# An antibody Fv against a helix-turn-helix protein

The surface covered by the binder combined largely nonpolar helical faces with a strand and its trailing loop. It belonged to a helix-turn-helix domain-containing protein from Alphaproteobacteria, possibly one domain of a longer chain. Structures came from computation, as did every verdict on whether a mutation helped, hurt or left binding alone; nothing was measured.

Target: MTLRSNLMTALRHEVKRWNVTQAEAAARLGISQPRLNKLVKGRFNEFRLDTLAELASKAGLTLRMTIAAPKPPPKKKRAAEKTPVAA

Starting Fv: VH: QVQLVQSGAEVKKPGSSVKVSCKASGGTFSEHVYSWVRQAPGQGLEWMGWILLVFRKRNYAQKFQGRVIITADESSNTAYMELNSLKSEDTAVYYCAKGADFEVKPGPGIDGVLLVIWGQGTMVTVSS VL: DIVLTQTPLSLPVSLGDQASISCRSSQSLLDSDGNTNLHWYLQKPGQSPKLLIYKVSNRYSGVPDRFSGSGSGTDFTLKISRVEAEDLGVYFCSQDSESGTTTFGAGTKLELK

This is the structural model for those sequences.
């Protein structure tokens, strides 16, 4: 899970915990209501990482960072070979 | 694959300062923890501190608090470690290291700074 | 500060031997989230340290399965089932505290008899 996705999840949980209208949540975060709606729906690709970090700060979130399992680098594709990706 | 390339060796006099650079290849520089670890000749590893730009967080080992300044420049993908008031005991190889990815959850602090990719090291010699 | 004590400091071996390296912590490394952030690094002669094992027992990418880590609380062990020449060097354990600080053990030099 990417850092952007993790921040989005934390923000969505905090906004849900507030139990207020989207208009009021947007006001607390200093963003528009349409923007807040995108955040609530989990549209993380529409938010820059630095914006999410700033919103987390405005939301008063205290965030703990925990080691993720280190990922191996992607394999190089050979010009003559294509291997289907298993689901 | 990310590589960390550090600045060259330096010879310094006691009382002076040194600033070592650590240039990361690849993107997402601000999303990773960059740590500094030193190793005196024939000795073990000693953690100095780290920086995480996206959250504007820094952490320093108590031993170096007040003498070390760790900074970073996202535009150049470069982390820096400055050590002031140098003494002969500061003669060491200085490494930068890139942390693993992390997960975020509610709660204070940072837990688990794993040093995954290491730079080649920078020898700093402090001679009187 | 948490102190990590490694034993032995020097471990002479023959190729093909099993090797066992101990790391003991001055206090429990089990954190409030149930994590144990105890890691192992290898520094080969003339090289930077490299990650071997993270969170007690997890092998980093590309680390051969002859390396295994175990332990809990204050007592941790790195084992090498059959030492190869490429395994020679200094092994360091490390820990990360909940405050984001790191300490290292003094190192164990694995060397030929």
């Amino acid at each position: 899970m990417t850092l952007r996705s993790n921040l989005m999840t934390a923000l969505r949980h905090e906004v849900k915990r507030w139990n207020v209208t989207q208009a009021e949540a947007a006001a607390r975060l200093g963003i528009s209501q349409p923007r807040l709606n995108k955040l609530v729906k989990g549209r993380f690709n529409e938010f820059r990482l630095d914006t999410l970090a700033e919103l987390a700060s405005k939301a008063g979130l205290t965030l703990r960072m925990t080691i993720a399992a280190p990922k191996p680098p992607p394999k190089k594709k050979r010009a003559a070979e294509k291997t289907p990706v298993a689901a | 694959q990310v590589q960390l390339v550090q600045s060259g060796a330096e010879v310094k006099k006691p009382g002076s300062s040194v600033k070592v650079s650590c240039k990361a290849s690849g993107g997402t520089f601000s999303e990773h923890v960059y740590s500094w670890v030193r190793q005196a000749p024939g000795q073990g590893l000693e953690w100095m501190g780290w920086i995480l730009l996206v959250f504007r967080k820094r952490n320093y080992a108590q031993k170096f608090q007040g003498r070390v300044i760790i900074t970073a420049d996202e535009s150049s993908n470069t982390a820096y470690m400055e050590l002031n008031s140098l003494k002969s005991e500061d003669t060491a190889v200085y490494y930068c290291a890139k942390g693993a990815d992390f997960e975020v959850k509610p709660g204070p602090g940072i837990d688990g700074v794993l040093l995954v990719i290491w730079g080649q090291g920078t020898m700093v010699t402090v001679s009187s | 500060d948490i102190v990590l004590t490694q034993t032995p400091l020097s471990l002479p071996v023959s190729l093909g031997d099993q090797a066992s390296i101990s790391c003991r912590s001055s206090q429990s490394l089990l954190d409030s989230d149930g994590n144990t952030n105890l890691h192992w690094y290898l520094q080969k002669p003339g090289q930077s340290p490299k990650l071997l094992i993270y969170k007690v027992s997890n092998r980093y990418s590309g680390v051969p399965d002859r390396f295994s880590g175990s332990g809990s609380g204050t007592d941790f062990t790195l084992k090498i089932s059959r030492v190869e020449a490429e395994d020679l060097g200094v092994y360091f354990c490390s820990q990360d505290s909940e405050s984001g600080t790191t300490t290292f053990g003094a190192g164990t030099k694995l060397e030929l008899k």

Heavy- and light-chain residues carry the prefixes H: and L:, numbered sequentially along each chain, and target residues have no prefix. Each mutant was built on and compared with the incumbent, the best design at that point.

## H:H32N

Variant H:H32N behaved as a compromised binder in the prediction. This CDR-H1 histidine had made no persistent target contact, and the mutant could not be placed reliably, so the contacts did not explain the loss.

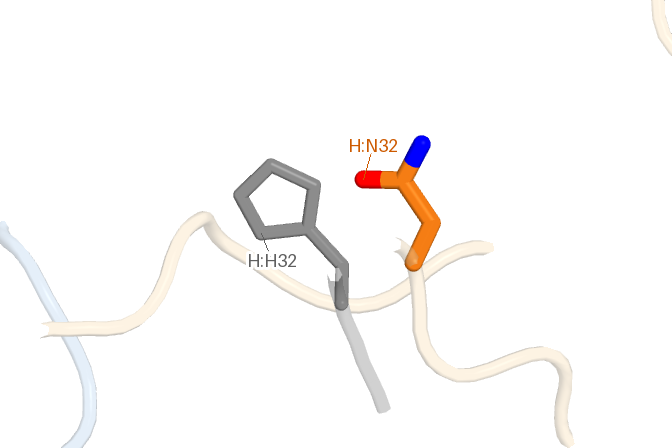
H:H32N, with no target residue near enough to draw; close-ups show old side chains in gray, new ones in orange and target residues in blue. These views use one predicted model apiece and draw its polar contacts as dashes; some don't hold up in repeat predictions, and the text doesn't count them.

## H:G107I

As a result of H:G107I, predicted affinity decreased. The CDR-H3 glycine had formed backbone hydrogen bonds with T62, L63 and R64, and no dependable complex emerged with isoleucine. A branched side chain probably hindered the close approach or backbone conformation that this pairing required.

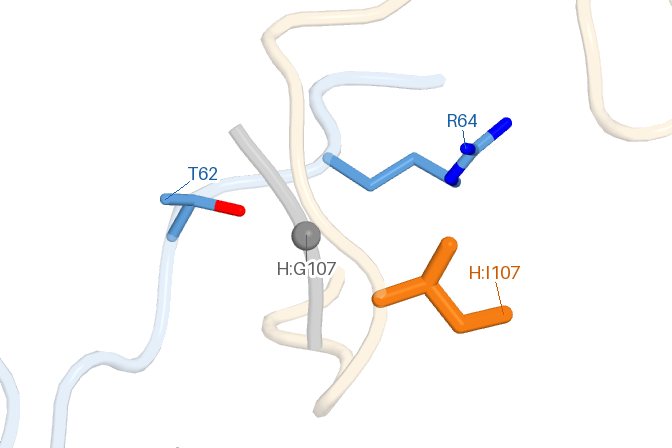
H:G107I with target T62 and R64.

## H:F102H

In the H:F102H variant, the modelled hold on the target was weaker. The CDR-H3 phenylalanine had rested against L3 and M65, whereas the mutant's placement was uncertain. Histidine kept a ring but added polarity, presumably a poor match for those greasy neighbours.

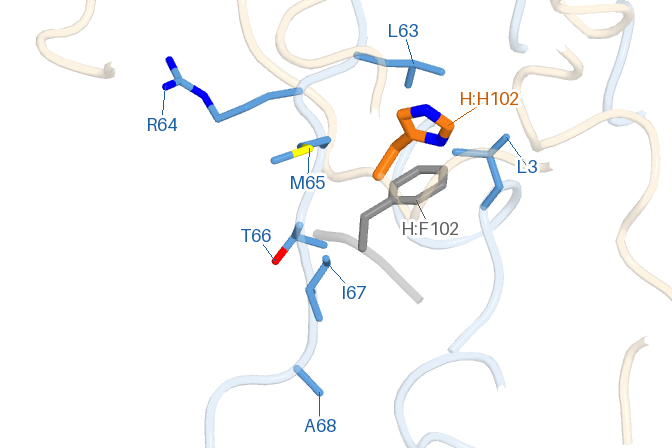
H:F102H with target L3 and the stretch from L63 to A68.

## H:V104T

From what the model said, H:V104T likely diminished binding. Valine, also in CDR-H3, had touched L63; threonine gave no trustworthy arrangement. Since the two are nearly the same shape, the likely cost was putting a hydroxyl in nonpolar surroundings.

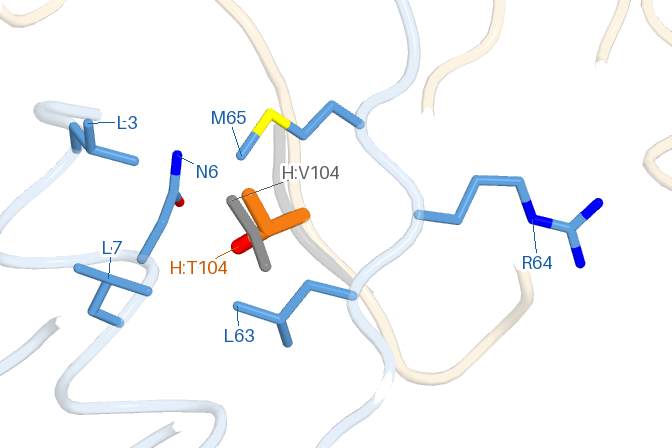
H:V104T with target L3, N6, L7 and L63 to M65.

## H:F55Y, H:I110H and L:Y60F

For the binder carrying H:F55Y, H:I110H and L:Y60F, predicted association was disfavored relative to the incumbent. H:F55 in CDR-H2 had nestled among L7, A53 and L63, H:I110 in CDR-H3 had met M65, and L:Y60 in CDR-L2 had no lasting contact. The complex became uncertain. Both heavy-chain mutations added polarity at hydrophobic contacts, though neither could be blamed individually.

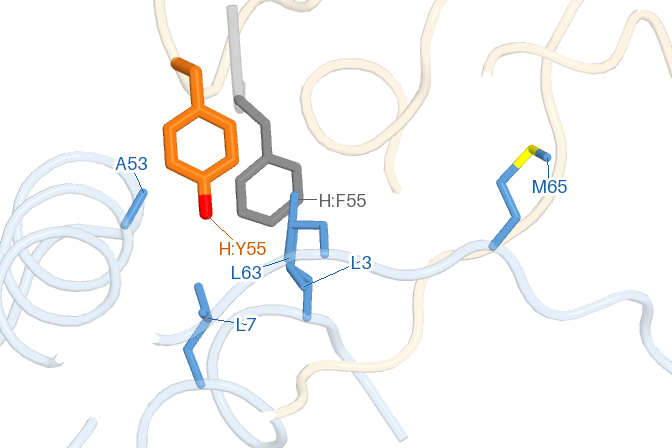
H:F55Y with target L3, L7, A53, L63 and M65.

## H:V54I

Variant H:V54I behaved as an improved binder in the model. Valine in CDR-H2 had reached only L49, while isoleucine also touched D50 and A53, suggesting that its extra carbon filled spare room along that helix.

Elsewhere, H:D101 gained a salt bridge to K71, and H:V104 traded L63 for M65 while gaining a backbone-mediated hydrogen bond to N6. H:E31 lost touch with L3. This mutant became the incumbent.

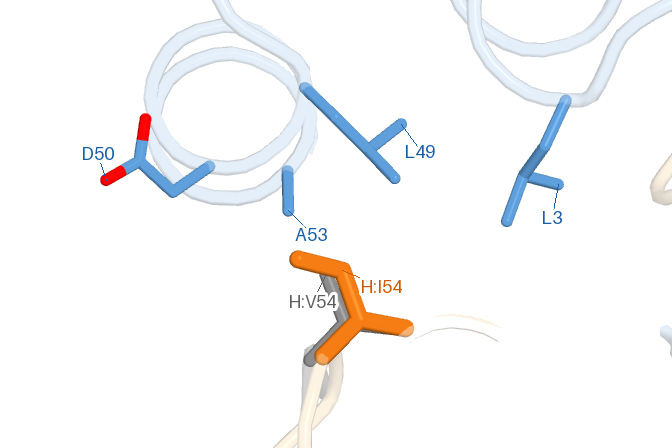
H:V54I with target L3, L49, D50 and A53.

## L:S32H

With L:S32H, predicted affinity held about level. Serine and histidine alike only grazed R64 from CDR-L1, consistent with a peripheral position. The incumbent kept its serine.

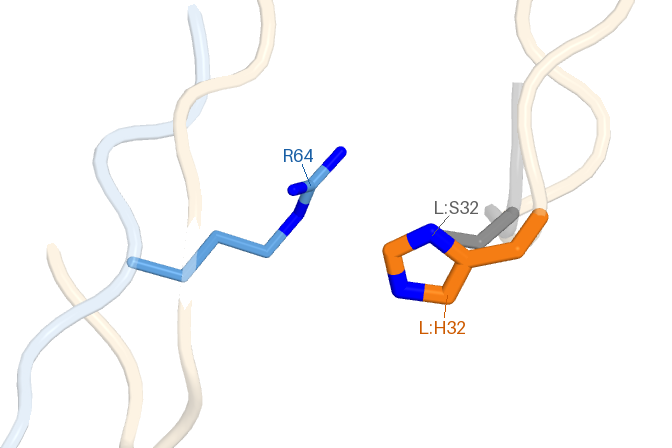
L:S32H with target R64, the old binder superimposed on the new pose.

## H:P106D

In the H:P106D variant, the modelled hold was much weaker. Proline had leaned against A10 from CDR-H3, and the mutant had no well-defined placement. Aspartate put a charge at a nonpolar contact and removed the ring's restraint on the loop; either could have mattered.

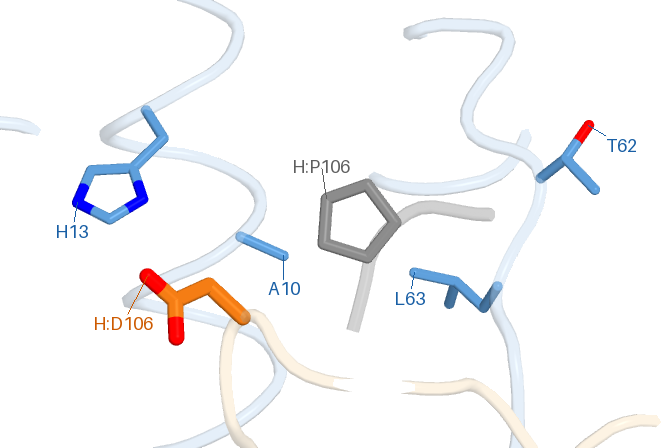
H:P106D laid onto the earlier pose, with target A10, H13, T62 and L63.

## H:V113L

According to the model, H:V113L likely diminished binding severely. This CDR-H3 valine had only brushed I67, too little to explain why the complex became unresolved. It may have been supporting the loop's own shape.

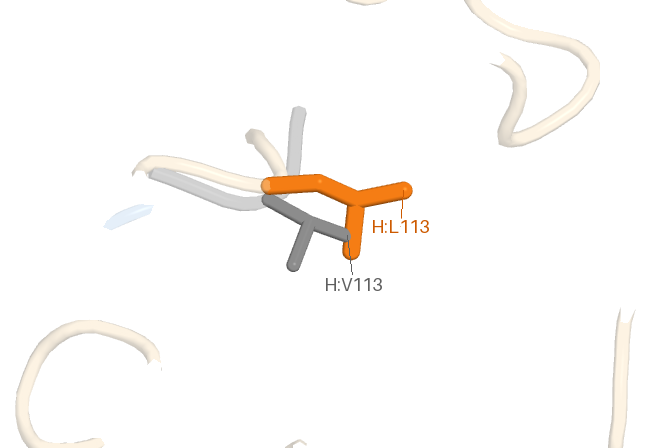
H:V113L laid onto the earlier pose, with no target residue near enough to draw.

## H:F55E, H:P108Q and L:S32Y

For the binder carrying H:F55E, H:P108Q and L:S32Y, predicted association was strongly disfavored. No reliable complex was obtained. Glutamate brought charge to the L7, A53 and L63 patch, a plausible liability. However, the mutant also replaced a CDR-H3 proline whose backbone had hydrogen-bonded to R64 and enlarged the serine at that arginine's edge, so the cause was not isolated.

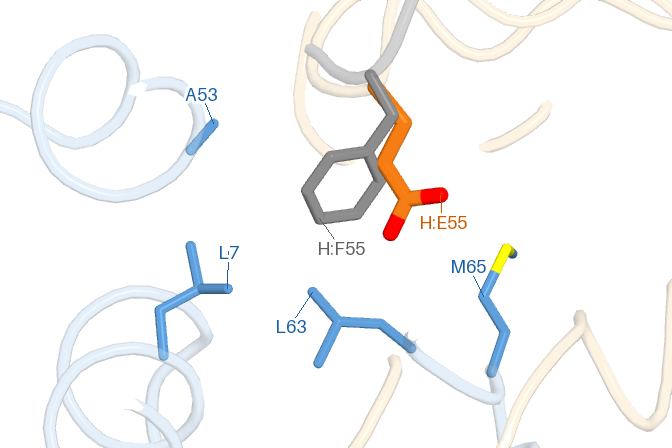
H:F55E laid onto the earlier pose, with target L7, A53, L63 and M65.

## H:A100V, H:F102L, H:L114G and L:Y60Q

The variant with H:A100V, H:F102L, H:L114G and L:Y60Q behaved as a badly compromised binder in the prediction. H:A100 had skimmed I67, A68 and P70, and H:F102 had covered L3 and M65. H:L114 had lain against I67 and P70, with L:Y60 now also on P70. The mutant's position was indeterminate. Stripping nonpolar cover from the target's trailing loop may have contributed, but the individual effects were inseparable.

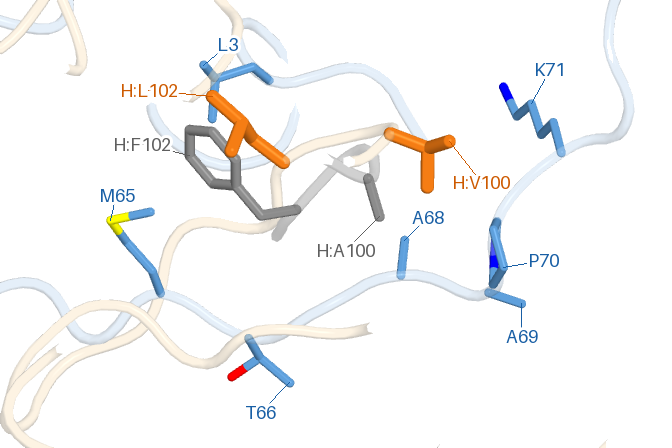
H:F102L and H:A100V laid onto the earlier pose, with target residues including L3, M65, A68 and P70.

## H:F102T

As a result of H:F102T, predicted affinity fell sharply. A small polar residue replaced the ring against L3 and M65, leaving no credible pose. Together with the histidine result, this suggested a need for hydrophobic bulk here.

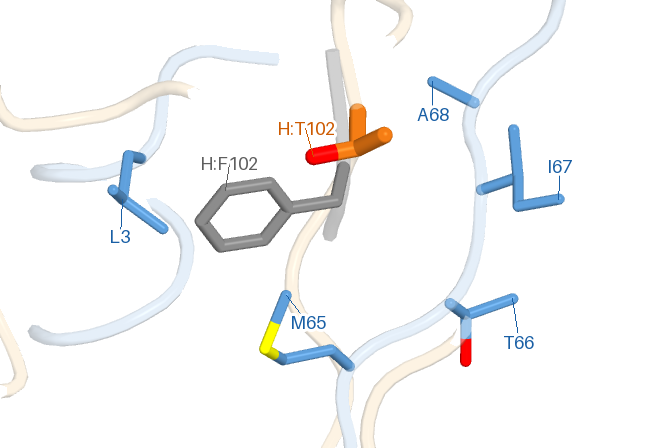
H:F102T laid onto the earlier pose, with target L3 and M65 to A68.

## H:E31Y, H:F102I and H:D111V

With H:E31Y, H:F102I and H:D111V, the modelled hold was stronger. Tyrosine kept the CDR-H1 contact with L49. H:I102 retained L3 but released M65, which gained H:F55 and H:K57 as neighbours, while H:E103 picked up A68. In CDR-H3, H:V111 gave up aspartate's salt bridge to R64 and its contact with T66, but kept the backbone bond to M65 and added one to I67.

Valine favors extended backbone and may have helped the strand pairing, though no mutation was tested alone. Evidently H:102 did not have to be aromatic in this setting. All three were carried forward.

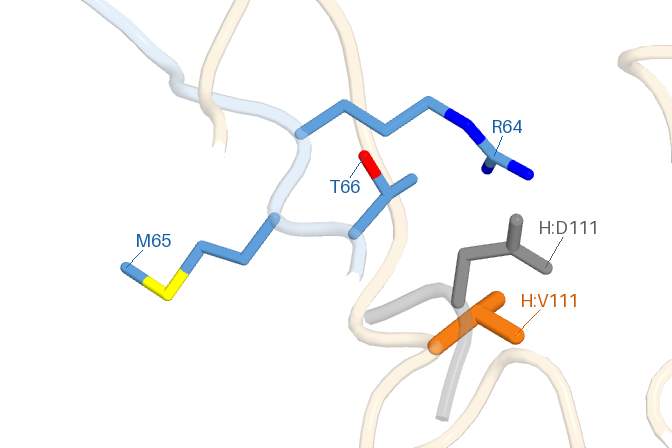
H:D111V with target R64, M65 and T66.

## H:F55L, H:E103P, H:K105E and H:V111L

From what the model said, combining H:F55L, H:E103P, H:K105E and H:V111L likely diminished binding greatly. The mutant could not be positioned with confidence. H:E103, H:K105 and H:V111 had all paired with the target backbone, at T66, R64 and M65/I67 respectively. Proline lacks an amide hydrogen and could have broken that pairing, while leucine shrank H:F55's hydrophobic footprint. Any benefit from removing lysine's positive charge beside R64 was hidden in the combination.

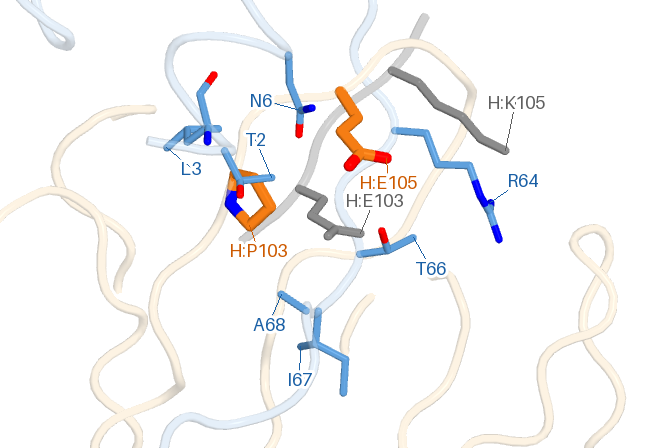
H:E103P and H:K105E laid onto the earlier pose, with target residues including T2, R64, T66 and A68.

## H:Y31E, H:I117R, L:D96T and L:S99G

For the binder carrying H:Y31E, H:I117R, L:D96T and L:S99G, predicted association was favored over the incumbent. The restored glutamate touched L49 just as tyrosine had. The other positions, in CDR-H3 and CDR-L3, had no persistent target contact before or after.

H:V33 and H:I102 gained contact with I67, and H:V111 with T66. Meanwhile H:A100 left P70, and H:D101 lost its backbone bond to A68 and its salt bridge to K71. The gain may have come from resettling the loops, but the contacts did not identify a cause. These mutations were kept.

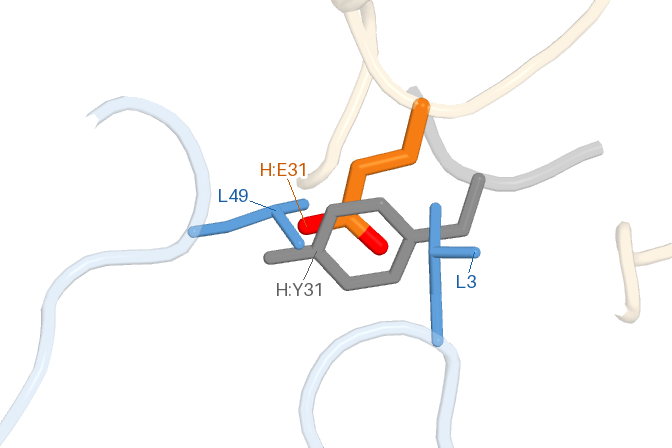
H:Y31E with target L3 and L49.

## The resulting design

This mutant was the best overall, with a confidently modelled interface and predicted binding far better than the start. It differed by H:V54I, H:F102I, H:D111V, H:I117R, L:D96T and L:S99G.

Final Fv: VH: QVQLVQSGAEVKKPGSSVKVSCKASGGTFSEHVYSWVRQAPGQGLEWMGWILLIFRKRNYAQKFQGRVIITADESSNTAYMELNSLKSEDTAVYYCAKGADIEVKPGPGIVGVLLVRWGQGTMVTVSS VL: DIVLTQTPLSLPVSLGDQASISCRSSQSLLDSDGNTNLHWYLQKPGQSPKLLIYKVSNRYSGVPDRFSGSGSGTDFTLKISRVEAEDLGVYFCSQTSEGGTTTFGAGTKLELK

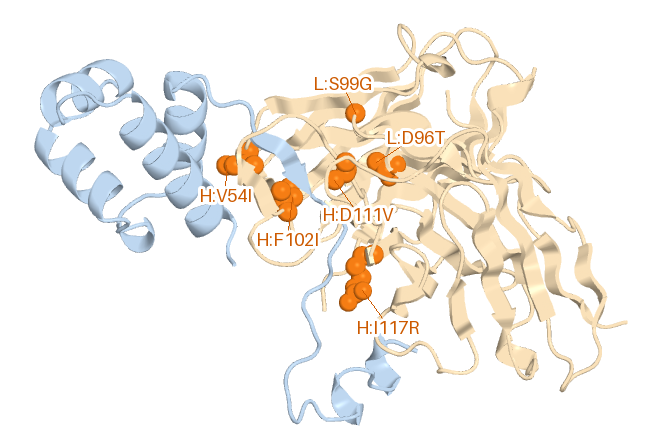
The final complex, with the target pale blue, the binder pale orange and side chains differing from the start as orange spheres.

## What the target wanted

The predictions favored a CDR-H3 whose backbone paired with T62 through I67, using H:E103, H:K105, H:G107, H:G109, H:V111 and H:L114. Glycine at H:107 and proline at H:106 were worth preserving.

Around that pairing they favored hydrophobic side chains: isoleucine at H:54 against L49, valine at H:104 near L3, L7 and M65, and phenylalanine or isoleucine at H:102. The best design also retained H:F55 across the nonpolar patch and H:L114, L:Y54 and L:Y60 around P70, although none was tested alone. L:D33 and L:E98 supplied acidic partners for R64, whereas the salt bridges from H:D111 and H:D101 were dispensable in improved combinations.

The predictions argued against polar replacements at H:102, H:104 and H:106, against bulk at H:107, and against assuming that residues with little target contact, such as H:H32 and H:V113, were free to change.